# Reshaping a minibinder against an IrrE-like protein

The target is an IrrE N-terminal-like domain-containing protein from Bacteroidales, possibly just one domain of it. Its binding site is largely helical and mixes hydrophobic and charged side chains.

Target sequence: MKIKWFESFPENPTNPARTDMQNGVIEINRQAYNLLPSHTKQFVIHHEMGHFVLKTLDECKADDYALSQMALKTKYSLRNHIDSVYLLARDDVKRKYHALMSVLTVMANLGDKEAIKLLQNR

Starting minibinder: SFDDDEDYTPEEEKDEQELFSLFRRALRGDKEAKKELEELIKEMSKKTTSPQIKFLLEVVEYLADKN

Structure prediction before any mutation:
């Protein structure tokens, strides 16, 4: 996987990155990417890698890939995931809801009883 | 891609945007936002008949309390 930097994306000036899956290139919009918090910069790279690794256009699957690469690395990993998805998803309610469910599932897999109860009573 | 858009009702969008904005601030440690979030959750819980919104509110409350 190669990373190419562009000064901007003229047609999508607020999109911080995109994946050329055919050529295995993550393209970065410097102007948008450099405005992001550090944890969101990391999320963006893993999210775009998810599109390539999973061969998918599905945003929720790419978000889950990013979570899988970053989860539990710090005590703030799960909140940072939610923060990054909510910052970048704009009006995509499906992605926002999915991020909550993914984090709740991580908590449940760690044995948190309230998370398990919430998933069971869904 | 991070620039997908979906159609949404203005009322649903407004309620969710306020909830999510307070939630993000509460997750980062903003104690005033956490108090406002708790009040908004109570208000929305009393008004909604949507099982999906009720569940969303429970998850948001749980995650805000864990952080």
């Amino acid at each position: 996987m190669k990373i190419k930097w562009f000064e901007s994306f003229p047609e999508n000036p607020t999109n911080p990155a995109r994946t050329d899956m055919q050529n295995g290139v993550i393209e970065i919009n410097r102007q948008a990417y450099n405005l992001l918090p550090s944890h969101t910069k990391q999320f963006v790279i893993h999210h775009e890698m998810g599109h390539f690794v999973l061969k998918t256009l599905d945003e929720c699957k790419a978000d889950d890939y990013a979570l899988s690469q970053m989860a539990l690395k710090t005590k703030y990993s799960l909140r940072n995931h939610i923060d990054s998805v909510y910052l970048l998803a704009r009006d995509d309610v499906k992605r926002k809801y999915h991020a909550l469910m993914s984090v709740l599932t991580v908590m449940a897999n760690l044995g948190d009883k309230e998370a398990i109860k919430l998933l069971q009573n869904r | 891609s991070f620039d997908d858009d979906e159609d949404y009702t203005p009322e649903e969008e407004k309620d969710e945007q306020e909830l999510f904005s307070l939630f993000r601030r509460a997750l980062r440690g903003d104690k005033e936002a956490k108090k406002e979030l708790e009040e908004l959750i109570k208000e929305m819980s009393k008004k909604t008949t949507s099982p999906q919104i009720k569940f969303l509110l429970e998850v948001v409350e749980y995650l805000a309390d864990k952080n």

The 67-residue binder meets the site mainly through its first and third helices. Every substitution is in the binder, and residues numbered above 67 always belong to the target. Structures and binding changes alike are computed, not measured. Each variant is built on and compared with the reference, the best design so far.

## F23P

What does proline do in the first helix? The binder's Phe23 rests against the target's Ile82, Tyr86 and Leu100. F23P is predicted to weaken binding greatly, leaving no reliable bound arrangement. Proline probably both disrupts the helix and vacates a hydrophobic patch.

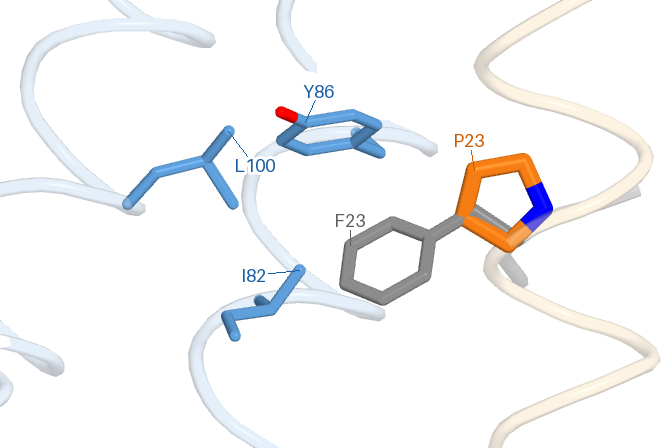
F23P laid onto the reference pose, with the old side chain gray, the new one orange and target residues Ile82, Tyr86 and Leu100 blue. Only one of the repeated predictions is pictured each time, with dashes for its possible hydrogen bonds; a bond that most other predictions lack is treated as absent in the text.

## L63G

How much does a light contact matter? Leu63, in the third helix, only grazes Ile82, Leu100 and Val103. With glycine there, the variant ranks far lower and cannot be placed with confidence. Leucine may support the binder's own fold, while flexible glycine tends to destabilize helices.

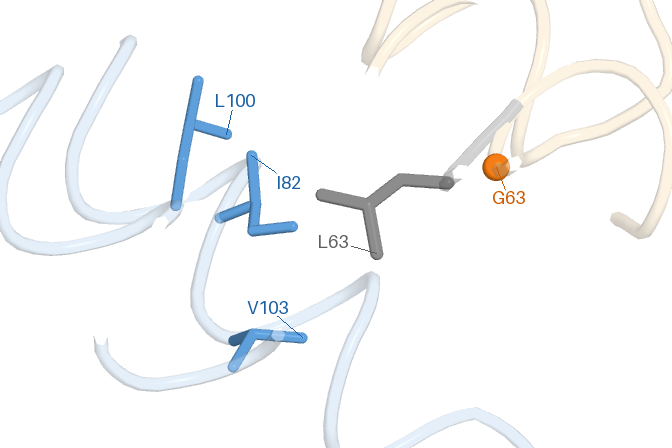
L63G laid onto the reference pose near Ile82, Leu100 and Val103.

## V60I and L63A

What if position 60 grows while 63 shrinks? Val60 brushes Leu100, and Leu63 skims the same area. The pair is predicted to be harmful, and its placement is uncertain. Alanine suits helices, so lost bulk at 63 could explain both this result and glycine's, though V60I may contribute.

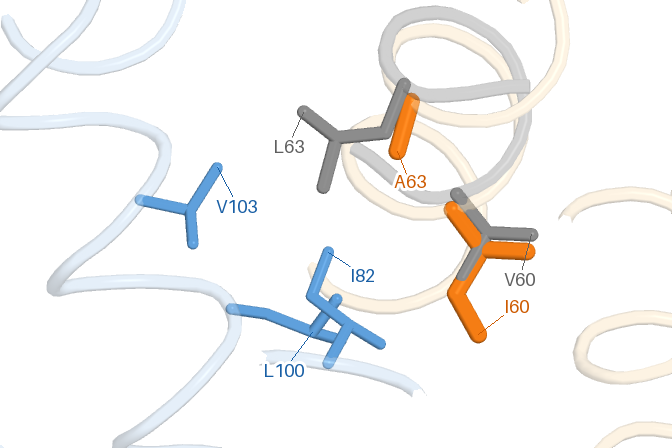
V60I and L63A beside Ile82, Leu100 and Val103.

## Q17N

Does one methylene make a difference? Gln17, in the first helix, makes glancing contact with the target's loop residue Asp91. By the model, Q17N is far more likely to bind, and it becomes the reference. Asn17 grazes Val93, and the binder's Phe20 gains contact with Tyr97. The shorter amide may let the helix settle, but these small changes hardly explain so large an effect.

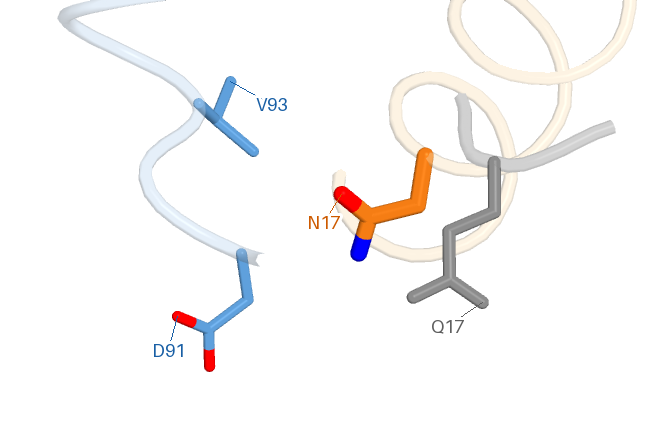
Q17N near Asp91 and Val93.

## R24K, S45R and V59I

What happens when all three helices change? Arg24 forms a salt bridge with Asp83, hydrogen-bonds to its backbone and lies against Tyr86 and Leu87. Ser45 has no lasting target contact, and Val59 touches Met101 and Leu104.

The combination ranks much lower, with no dependable pose. Lysine keeps the charge but lacks arginine's flat, hydrogen-bonding tip, which is one possible cause among several.

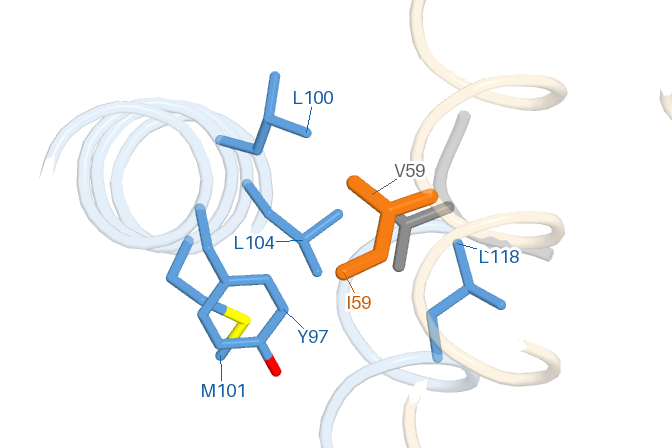
V59I among Tyr97, Leu100, Met101, Leu104 and Leu118.

## F20I, R24M and V59M

How do flexible and branched hydrophobic residues fare here? Phe20 sits against Tyr86, Lys96 and Tyr97, Arg24 pairs with Asp83, and Val59 meets Met101 and Leu104. Predicted binding weakens sharply, and the model settles on no clear arrangement. Losing both an aromatic ring and a salt bridge is a plausible explanation.

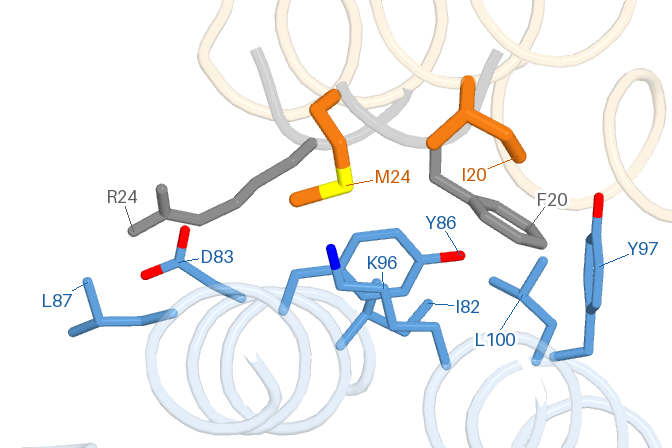
F20I and R24M near Asp83, Tyr86, Leu87, Lys96 and Tyr97.

## V59I

What does V59I do alone? It adds a methyl group where valine contacts Met101 and Leu104. The variant ranks lower. Ile59 keeps Leu104 but trades Met101 for Leu100, while the Phe20 contact with Tyr97 and a salt bridge from the binder's Arg28 to Asp83 disappear. In this background, the extra bulk may nudge the binder out of position.

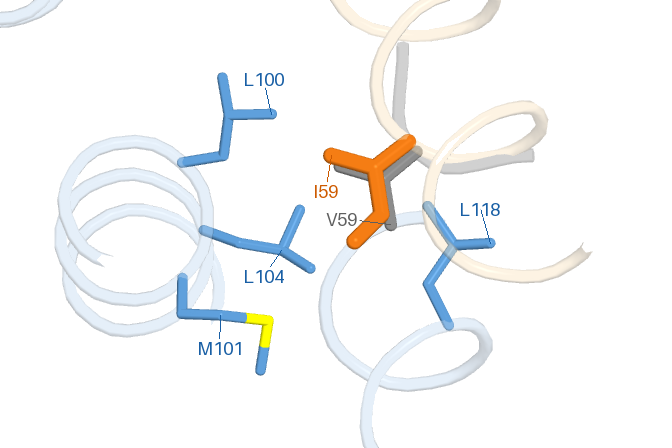
V59I beside Leu100, Met101, Leu104 and Leu118.

## R24L

What does leucine make of position 24? Arginine there bonds with Asp83 and leans on Tyr86 and Leu87. R24L is predicted to be very harmful. Leu24 retains only Tyr86, and the binder's Phe20, Phe23 and Leu63 each lose contact with part of the site. Arginine likely anchors the helix by combining polar bonds with packing.

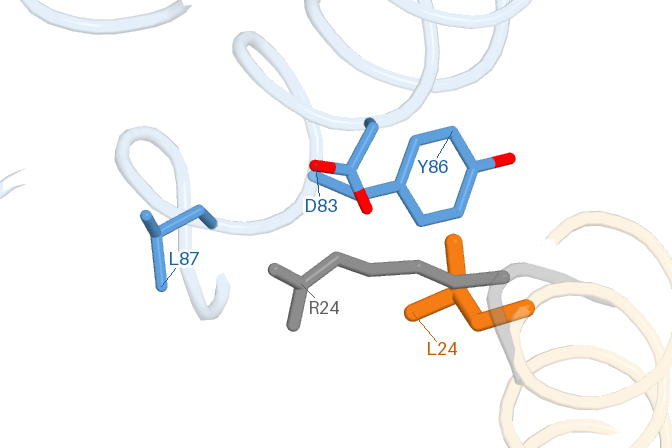
R24L facing Asp83, Tyr86 and Leu87.

## L27W, F55Q and L56V

What if bulk shifts from the third helix to the first? Leu27 touches Arg79 and Ile82, Phe55 lies on Met101, Leu118 and Arg122, and Leu56 meets Tyr97. Together, the substitutions are predicted to strengthen binding, and all carry forward.

Trp27 extends its reach to Leu78 and Val103. Gln55 hydrogen-bonds to Tyr97 and the Leu118 backbone, while Val56 stays on Tyr97. Broader packing and new polar bonds could both help, so no single substitution gets the credit.

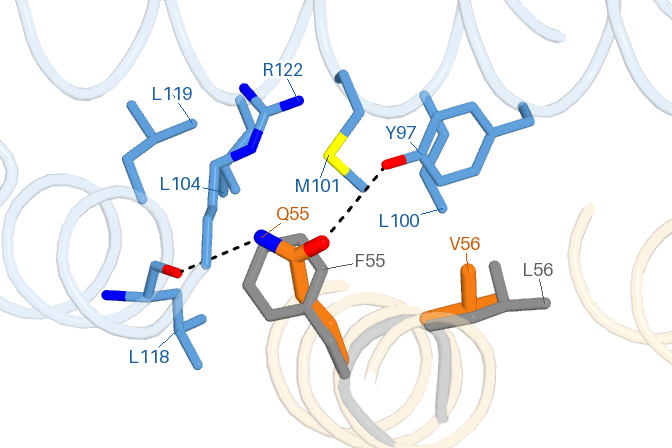
F55Q and L56V near Tyr97, Met101, Leu118 and Arg122.

## R28H and V60W

How does the site respond to two new rings? Arg28 forms a salt bridge with Asp83, and Val60 rests on Leu100. The model finds this variant far less likely to bind. His28 has no stable partner, and Trp60 reaches Tyr86 as the binder shifts, with Phe20 leaving Lys96 and Tyr97 and Phe23 leaving Ile82. Tryptophan may act as a wedge, though the lost salt bridge could also matter.

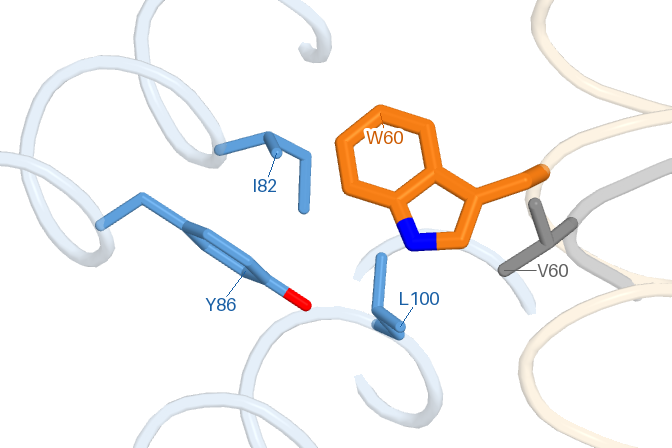
V60W beside Ile82, Tyr86 and Leu100.

## R24K and W27L

What about lysine at 24 with leucine back at 27? Arg24 engages Asp83, Tyr86 and Leu87, while Trp27 covers Leu78, Arg79, Ile82 and Val103. The ranking drops steeply, and no trustworthy pose emerges. Earlier references managed with Leu27, so suspicion falls mainly on losing arginine, although the smaller side chain at 27 may add to the cost.

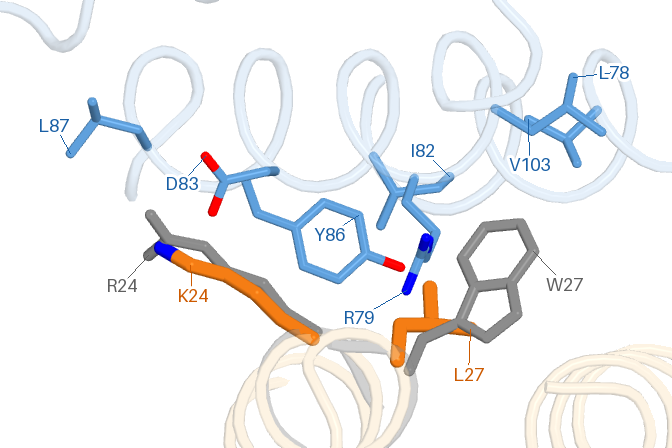
R24K and W27L along Leu78, Arg79, Ile82, Asp83, Tyr86, Leu87 and Val103.

## E16M and V59I

How does Ile59 behave alongside a substitution in the first helix? Glu16 only skims Val93, and Val59 now contacts Leu100, Met101, Leu104 and Leu118. The pair is predicted to be helpful and becomes the reference.

Met16 nestles against Val93, and Ile59 keeps valine's partners. Near the binder's N-terminus, Phe2 gains His98 and Met101, and Asp7 forms a salt bridge with Lys94, though Gln55 loses its bond to Tyr97. Methionine plausibly suits Val93 better than a charged side chain does. Since V59I alone ranked lower earlier, it either depends on context or is offset by E16M.

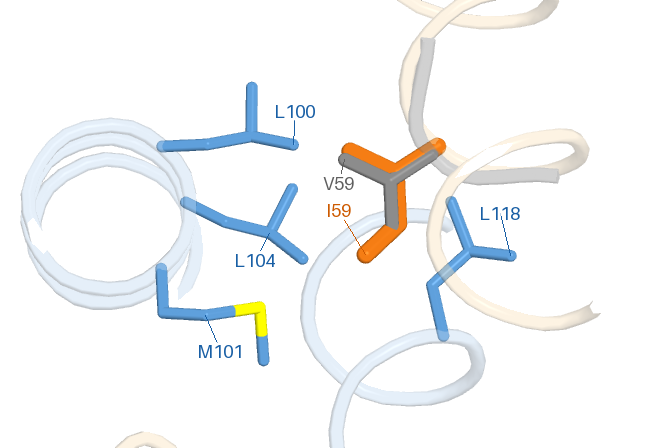
V59I surrounded by Leu100, Met101, Leu104 and Leu118.

## Q55Y and Y62K

What if the third helix gains one tyrosine and loses another? Gln55 bonds to the Leu118 backbone and touches Arg122. Tyr62 hydrogen-bonds to Asp112 and lies against Glu114 and Leu118.

The variant ranks about the same and is not kept. Tyr55 preserves the backbone bond and adds packing on Met101 and Leu118, while Lys62 lets go of Asp112. Lysine may be tolerated because the surroundings are acidic.

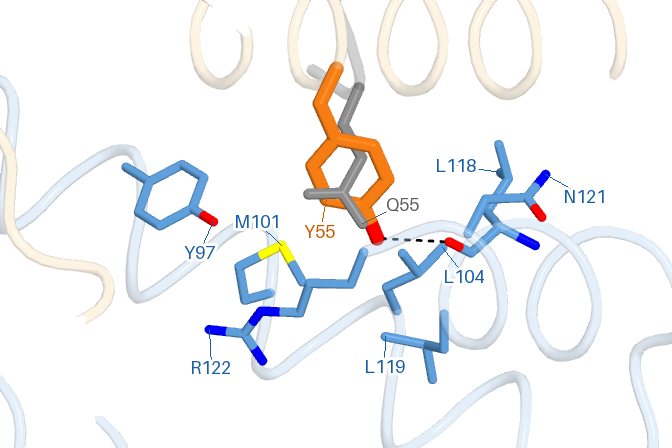
Q55Y near Met101, Leu118 and Arg122.

## D7E

Does the length of this acid matter? Asp7, in the binder's opening loop, pairs with Lys94. D7E is predicted to be harmless but no improvement, so aspartate stays. Glu7 makes no persistent contact, suggesting that the salt bridge contributes little.

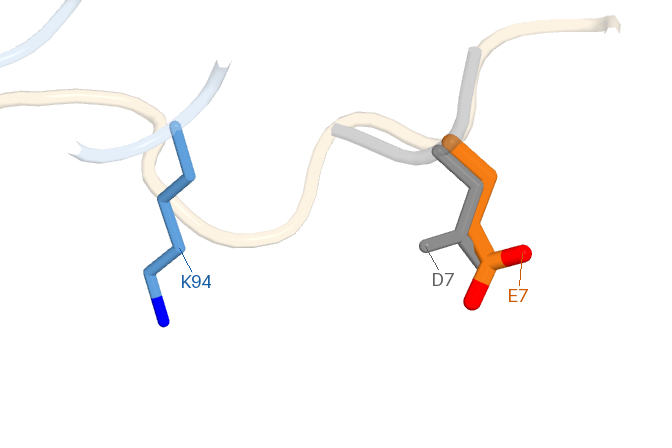
D7E near Lys94.

## E18K, R28K and Q55Y

What do two lysines and a tyrosine bring? Glu18 has no regular target partner, Arg28 bonds to Asn80 and touches Asp83, and Gln55 meets Leu118 and Arg122. Predicted binding is essentially unchanged, and the reference stands.

Lys18 remains unengaged, Lys28 forms a salt bridge with Asp83, and Tyr55 again adds packing. Phe2 swaps His98 and Met101 for Tyr97, and Asp7 loses Lys94, so gains and losses may cancel.

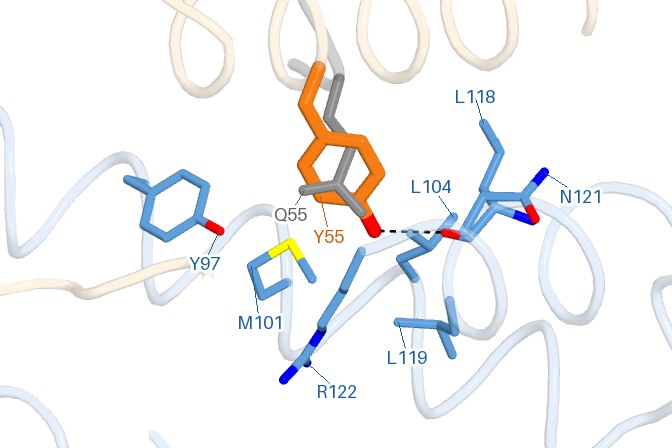
Q55Y with Tyr97, Met101, Leu118 and Arg122.

## Q55Y

What does Q55Y do by itself? Glutamine here contacts Arg122 and the Leu118 backbone. The variant ranks level with the reference, so Gln55 remains. Tyr55 keeps both interactions and covers Met101 and Leu118, but Phe2 loses His98 and Met101. The two rings may compete for the same surface.

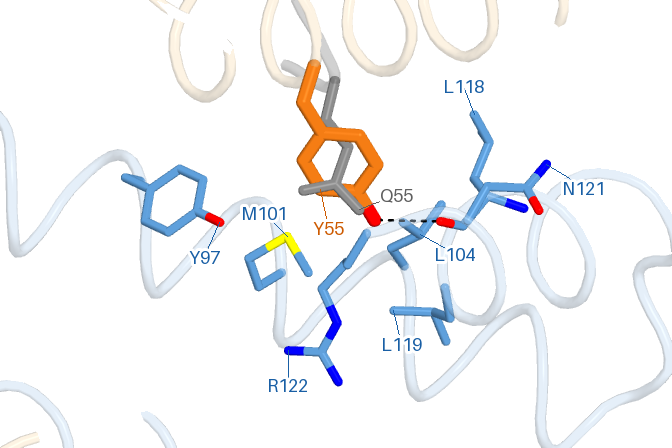
Q55Y beside Met101, Leu118 and Arg122.

## R28N

How does a neutral amide compare at position 28? Arg28 hydrogen-bonds to Asn80 and rests against Asp83. By the model, R28N is about equally likely to bind, and it is not adopted. Asn28 touches Arg79 and hydrogen-bonds to Asp83, so a polar contact seems sufficient without a charge.

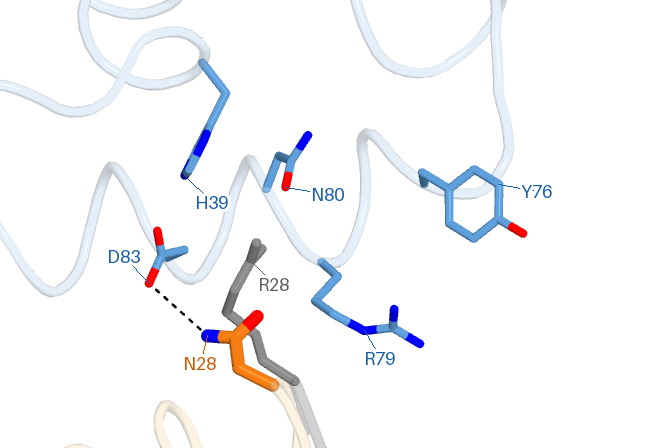
R28N near Arg79, Asn80 and Asp83.

## The resulting design

The best design carries E16M, Q17N, L27W, F55Q, L56V and V59I. It ranks far above the start, with a confidently predicted interface in which Asn17 now hydrogen-bonds to Lys96 and the Asp91 backbone.

Final sequence: SFDDDEDYTPEEEKDMNELFSLFRRAWRGDKEAKKELEELIKEMSKKTTSPQIKQVLEIVEYLADKN

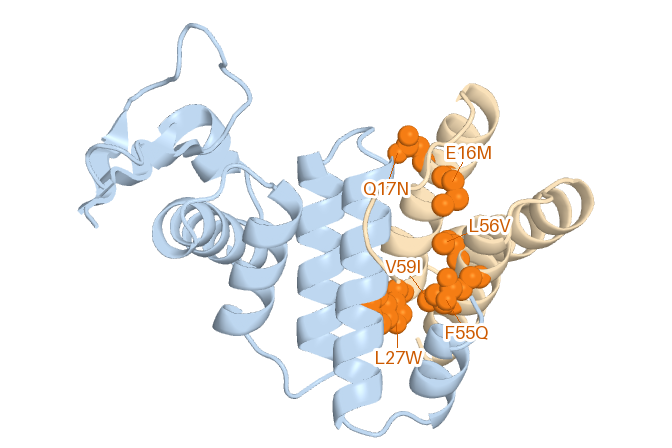
The final complex, with the target pale blue, the binder pale orange and side chains that differ from the start as orange spheres.

## What this target wants

On the binder's first helix, the predictions favor Arg24 against Asp83 and Tyr86, alongside aromatic rings at 20 and 23. They strongly prefer asparagine to glutamine at 17. Tryptophan at 27 and methionine at 16 suit nearby hydrophobic surfaces, though each helped only in combination.

On the third helix, they favor medium-sized aliphatic residues at 59 and 63 and compact valine at 60, facing the patch around Leu100 and Leu104. There is more freedom at 55, where glutamine or tyrosine can bond to the Leu118 backbone, and at 28, where several polar side chains serve.

The predictions argue against replacing Arg24, putting proline at 23 or shrinking Leu63, and more tentatively against a large ring at 60.